# Nanobody substitutions against an Asgard LysR family regulator

The target is a LysR family transcriptional regulator from the Asgard group, possibly a single domain of it. All structures and binding outcomes here are predictions, not measurements.

Target sequence: MSSSDEVLAKVAPEWKLWLEYDGEYVFGPGAYAILKSIDEEGTITAGAAALDMSYRYAWGIVKDIEKKLGVRILETYRGGNVGGGGAKITPEGRKLMNLFAAAKNKLESATADFRNES

Starting nanobody: QVQLVESGGGLVQPGGSLRLSCAASGFTLIKSAVGWFRQDPGKEREFVAALSAYGITSAYADSVKGRFTISRDNAKNTLYLQMNNPKPEDTAVYYCARSNSENLGLRPALYAYWGQGTQVTVSS

Backbone model:
Amino acid sequence: MSSSDEVLAKVAPEWKLWLEYDGEYVFGPGAYAILKSIDEEGTITAGAAALDMSYRYAWGIVKDIEKKLGVRILETYRGGNVGGGGAKITPEGRKLMNLFAAAKNKLESATADFRNES
Amino acid sequence: QVQLVESGGGLVQPGGSLRLSCAASGFTLIKSAVGWFRQDPGKEREFVAALSAYGITSAYADSVKGRFTISRDNAKNTLYLQMNNPKPEDTAVYYCARSNSENLGLRPALYAYWGQGTQVTVSS
């Protein structure tokens, strides 16, 4: 096989997915990961740590989304436990996660022939 | 800098189970698409399983669906392949790989970084 055939075998379409509200970026892969990790771990601290993120960074992502949308996507509970209080994804947060995952699945399916063709 | 080290290979009986591990260093595993591939002597590397960045999507080769499970432990920065009900045709060197993309990749050519491999032998 020629060396050009080997190079072209590495060429593949790429894409990015994000959600917008009124033309503004509001939700992307990082936001999905943060919410999923919090959902799995039960606290913002543990969820952020699982992603190698600071609490402040993860919290900031969530608050920015809430500010742009005017809705809560995460509920927090105060407590005396280690690692801070508990956190729970709101129905609105869940809807955003579901929309994002569904759209990503469709894009994966649509591009599979081009990215996965040998 | 970027390093992937597979372990957990060995001899397994058909119908048994084995879990492969891939310890990653020099990058955060969850932020890239990652996968498992395998290679028979004299053949090309073959796709087994993959996760997109953040685990949003996953994919499996038809030959392993329902038997193998890809997973990740973010705290340990480690990728796993749980091999249940292995068959003799699953005998191969298994490789962990990292893509520079966040999107699923099923072709070896889309992966920039590879481990050294771990041998899995399923007795016939």

Residues are numbered sequentially along each chain, without an antibody numbering scheme. The nanobody's CDR2 lies against target helices, with Y54, I56 and T57 covering a surface that includes the target's P29, Y32, F100 and K104. CDR3 reaches the target's loops around E14 and R115, largely through hydrogen bonds. Each candidate is built on the reference, the best design so far, and compared with it.

## Y54F

The binder's Y54 rests against the target's P29 and A33. Phenylalanine leaves the ranking essentially unchanged, and the reference stays. F54 meets the same residues, suggesting that the hydroxyl adds little.

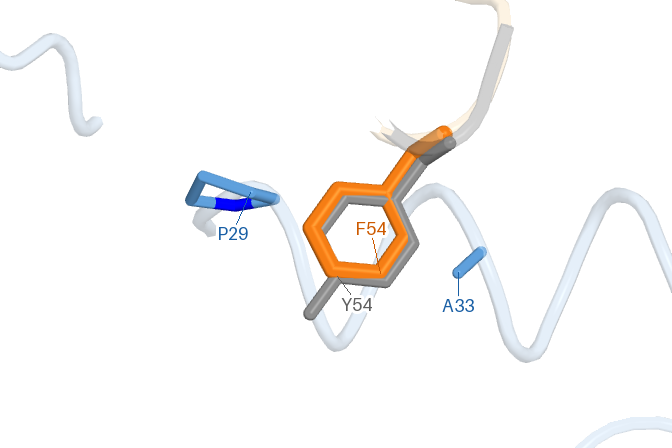
Y54F beside the target's P29 and A33, with the old side chain gray, the new one orange and target residues blue. Each close-up shows one of several predicted models, with close polar atoms joined by dashes; a bond that most other predictions lack is treated as absent in the text.

## T28L

The binder's T28, in CDR1, has no consistent contact with the target. This candidate ranks level with the reference and is not kept. Leucine also fails to engage, which probably explains the indifference.

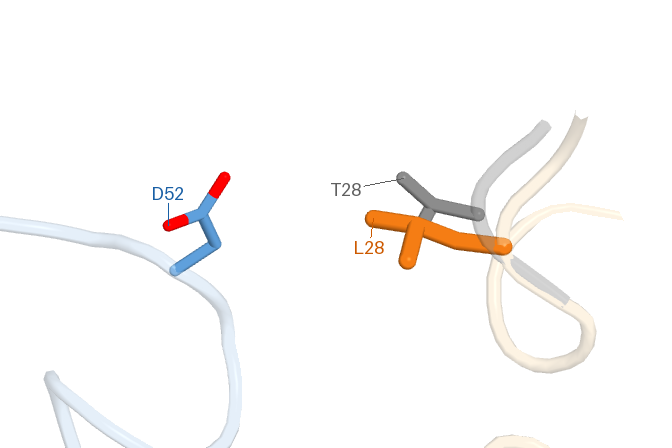
T28L with the target's D52.

## N103S

In CDR3, N103 hydrogen-bonds to the target's E14, K104 and W15 backbone, leans on W15, and bonds through its own backbone to R115. With serine, predicted binding is far weaker. The nanobody cannot be placed reliably. An asparagine amide both donates and accepts hydrogen bonds, and a shorter hydroxyl side chain probably cannot span the same partners.

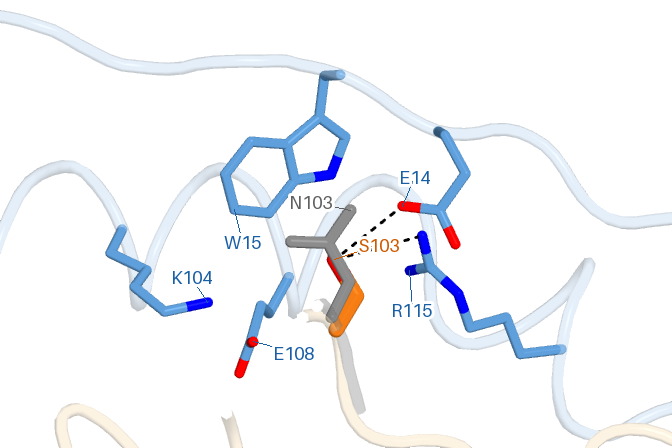
N103S among the target's E14, W15, K104, E108 and R115.

## E102K

The binder's E102 only grazes the target's P29 and K104. The lysine candidate underperforms badly in silico, and its binding mode is uncertain. Such light contacts do not explain the loss, although reversing the charge near the target's K104 could turn attraction into repulsion.

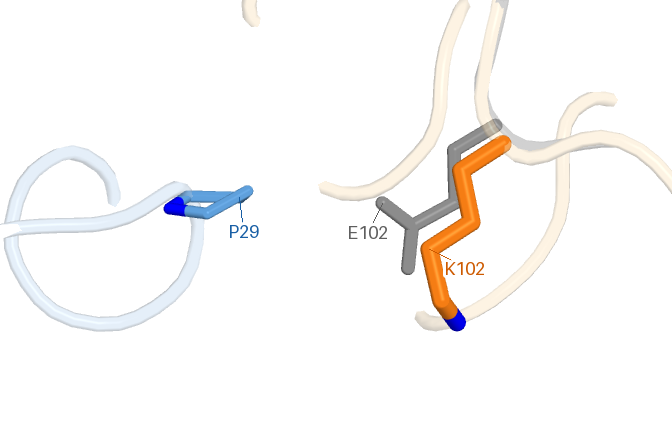
E102K near the target's P29.

## L104I and A109E

In CDR3, L104 lies against the target's E108 and makes a backbone hydrogen bond to R115, while A109 touches the target's K10. The pair ranks better and becomes the reference.

I104 stays against the target's E108 and now directs its backbone bond there. E109 merely brushes the target's K10, and the binder's T57 and R107 lose packing with E108 and E117, respectively. Isoleucine's branching near the backbone may reshape the loop, but this candidate cannot apportion credit between the substitutions.

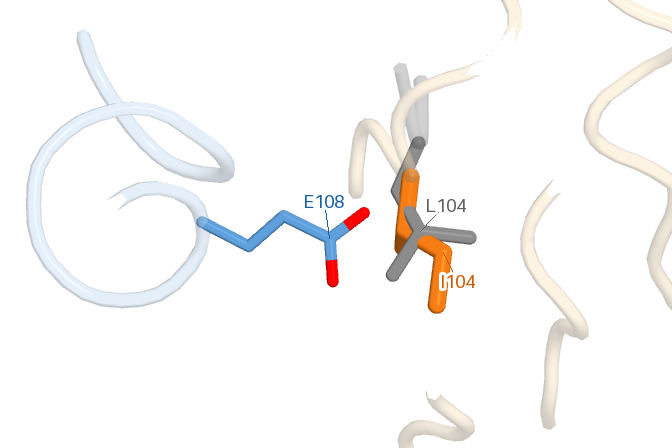
L104I beside the target's E108.

## G55D

G55, in CDR2, hydrogen-bonds through its backbone to the target's K36. Aspartate outperforms the reference in silico and is carried forward. D55 makes only glancing contact with K36, while the binder's framework residue N74 gains a hydrogen bond to the target's A50 backbone. A negative charge near lysine may help, as may a small shift in seating, but the contacts do not settle the cause.

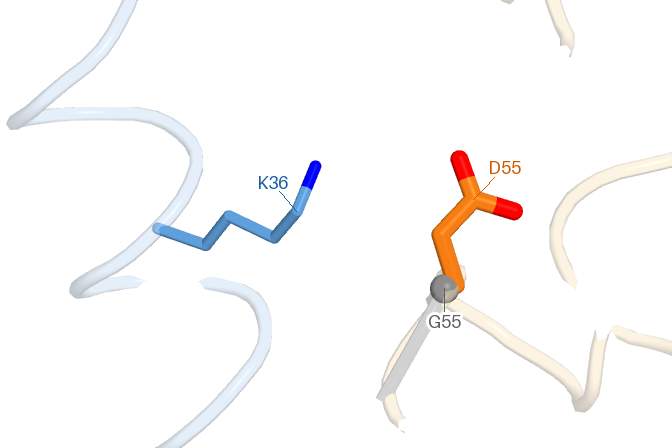
G55D next to the target's K36.

## N103Y and L106N

The binder's N103 links the target's E14, W15 and K104. Its L106 sits against the target's A112 and D113, with a backbone-to-backbone hydrogen bond to A112. Together the substitutions rank far worse, and no dependable arrangement emerges. Tyrosine may be too bulky for the polar site, and asparagine gives up leucine's nonpolar surface. Either or both could be responsible.

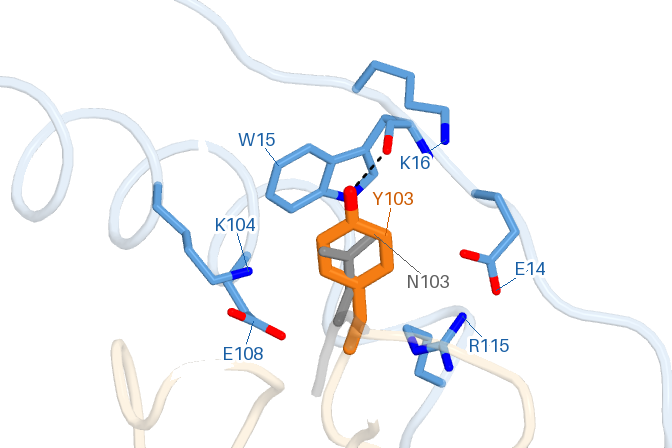
N103Y with the target's E14, W15, K16, K104, E108 and R115.

## N103T

Here the binder's N103, with its bonds to the target's E14, K104 and W15 backbone, is changed alone. Predicted binding is much weaker with threonine. T103 still bonds to E14 and touches W15, but the bonds to K104 and the W15 backbone disappear. As with serine, polarity alone seems insufficient without the amide's reach and geometry.

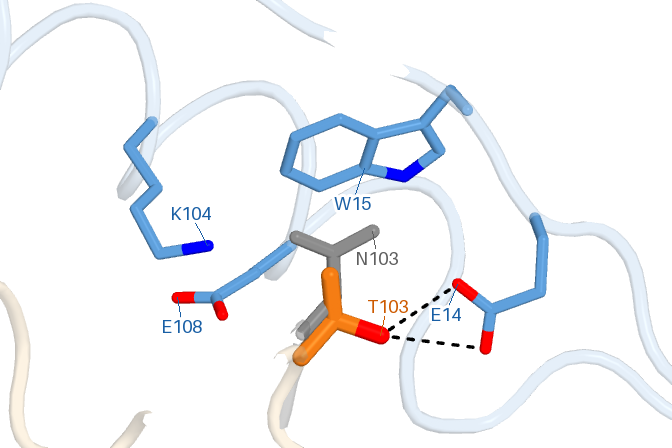
N103T among the target's E14, W15, K104 and E108.

## I56G

The binder's I56 nestles among the target's P29, Y32, F100, A101 and K104. Glycine ranks far below the reference, leaving the complex poorly defined. Removing the side chain probably empties a largely hydrophobic patch, and it may also loosen CDR2.

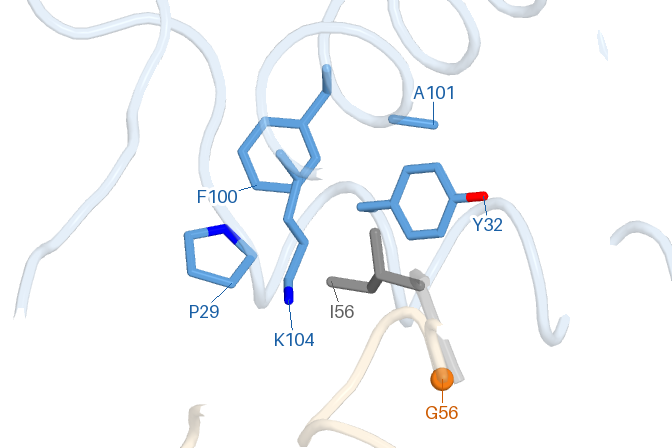
I56G with the target's P29, Y32, F100, A101 and K104.

## Y54K

In the current reference, the binder's Y54 contacts the target's A33 and L51. Lysine underperforms by a wide margin in silico. K54 reaches the target's P29 and A33 but not L51, and the binder's N74 loses its bond to the A50 backbone. Since phenylalanine is tolerated in the starting design, this nonpolar surface appears to suit an aromatic ring more than a flexible, charged chain.

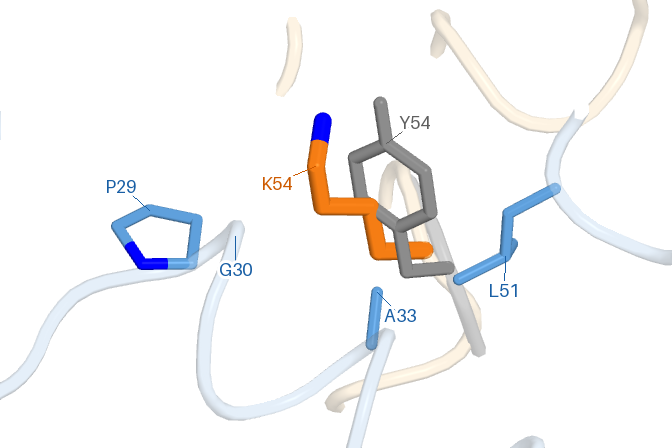
Y54K near the target's P29, G30, A33 and L51.

## R107K

The binder's R107 hydrogen-bonds to the backbone of the target's A9 and F114 and lies along F114 and R115. With lysine, the candidate ranks worse. Only the bond to F114 survives. Charge is conserved, so the likely difference is arginine's broad guanidinium group, which can bridge separate backbone carbonyls.

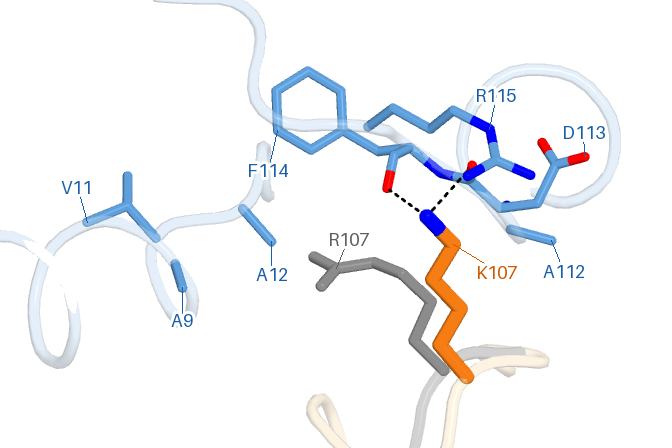
R107K with the target's A9, V11, A12, F114 and R115.

## I56N and T57R

The binder's I56 fills the patch around the target's Y32 and F100. Next to it, T57 touches the target's K104 and N105 and hydrogen-bonds to E108. Predicted binding is far weaker for the pair, which yields no trustworthy placement. A polar amide in the hydrophobic patch would fit the loss seen with glycine, but arginine could also crowd the helix, and the effects cannot be separated.

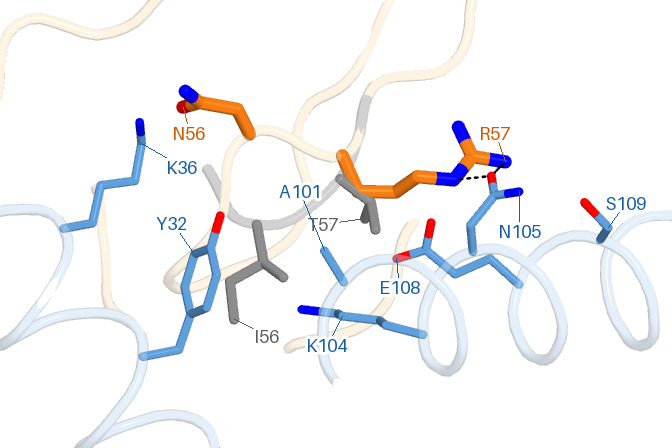
I56N and T57R with the target's Y32, K36, A101, K104, N105 and E108.

## I104L

The binder's I104 meets the target's E108 through packing and a backbone hydrogen bond. Restoring leucine, with D55 and E109 still present, underperforms in silico, so isoleucine stays.

The backbone bond returns to the target's R115. The binder's Y54, N103 and R107 gain contacts, but L106 loses its hold on the target's A112, and N74 its bond to A50. This reversal isolates a benefit from isoleucine, plausibly through how it positions CDR3.

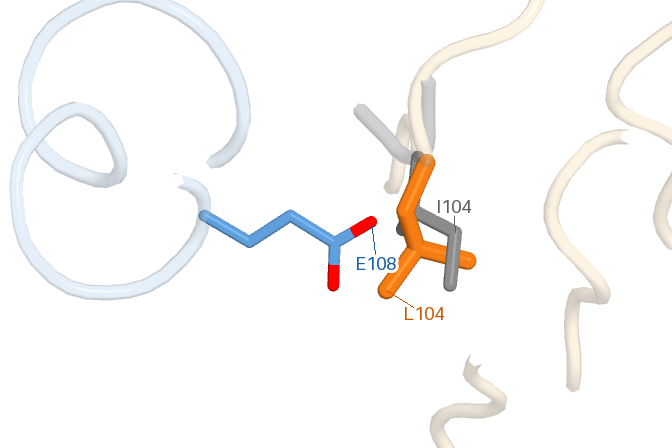
I104L beside the target's E108.

## T57R and L106T

The binder's T57 contacts the target's K104, N105 and E108, while L106 covers A112 and D113. This combination ranks much worse, and the model cannot settle on a binding mode. Arginine may be too large for its site, or threonine too small and polar to replace leucine. Both candidates containing T57R fare poorly, but neither tests it alone.

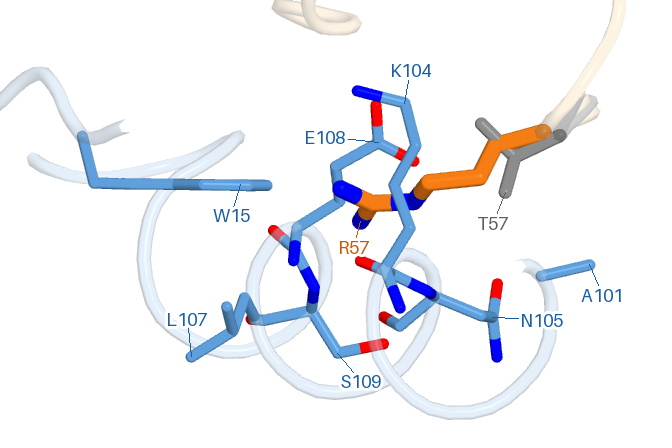
T57R laid onto the earlier design's pose, with the target's W15, K104, N105 and E108.

## G105K

G105, in CDR3, makes only faint contact with the target's A112. Lysine gives stronger predicted binding and becomes the reference. K105 forms a salt bridge with the target's E14 and hydrogen-bonds to the P13 backbone, while the binder's E109 gains a salt bridge with R115. The long, positive side chain apparently reaches partners that glycine leaves available.

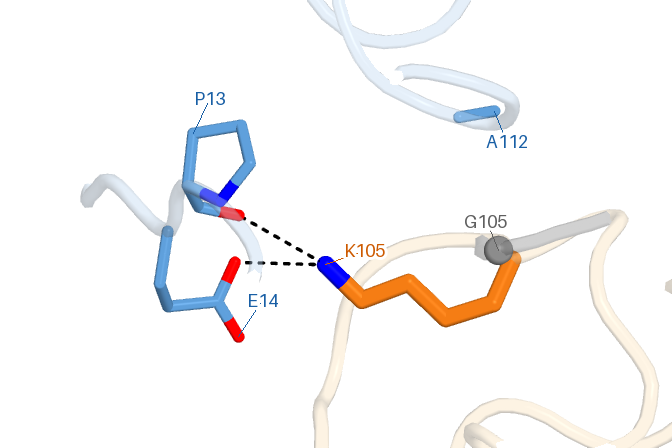
G105K with the target's P13, E14 and A112.

## What this target wants from a binder

The best design carries G55D, L104I, G105K and A109E. It ranks far better than the start, with a confidently predicted interface.

Final nanobody: QVQLVESGGGLVQPGGSLRLSCAASGFTLIKSAVGWFRQDPGKEREFVAALSAYDITSAYADSVKGRFTISRDNAKNTLYLQMNNPKPEDTAVYYCARSNSENIKLRPELYAYWGQGTQVTVSS

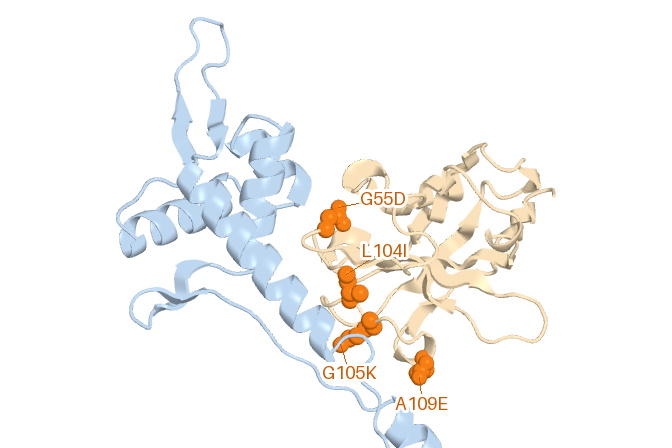
The whole final complex, with the target pale blue, the binder pale orange and side chains that differ from the start as orange spheres.

In CDR2, the predictions favor an aromatic ring at 54, aspartate at 55 and hydrophobic bulk at 56, facing the target's Y32 and F100. In CDR3, they favor asparagine at 103 to link the target's E14, W15 and K104, isoleucine at 104 against E108, lysine at 105 beside E14, and arginine at 107 to bridge the target's backbone. The binder's T57, L106 and E109 also contribute contacts, though their individual value is untested.

The predictions argue against lysine at binder positions 54, 102 or 107, against stripping the side chain from 56, and against replacing the amide at 103, even with another small polar group.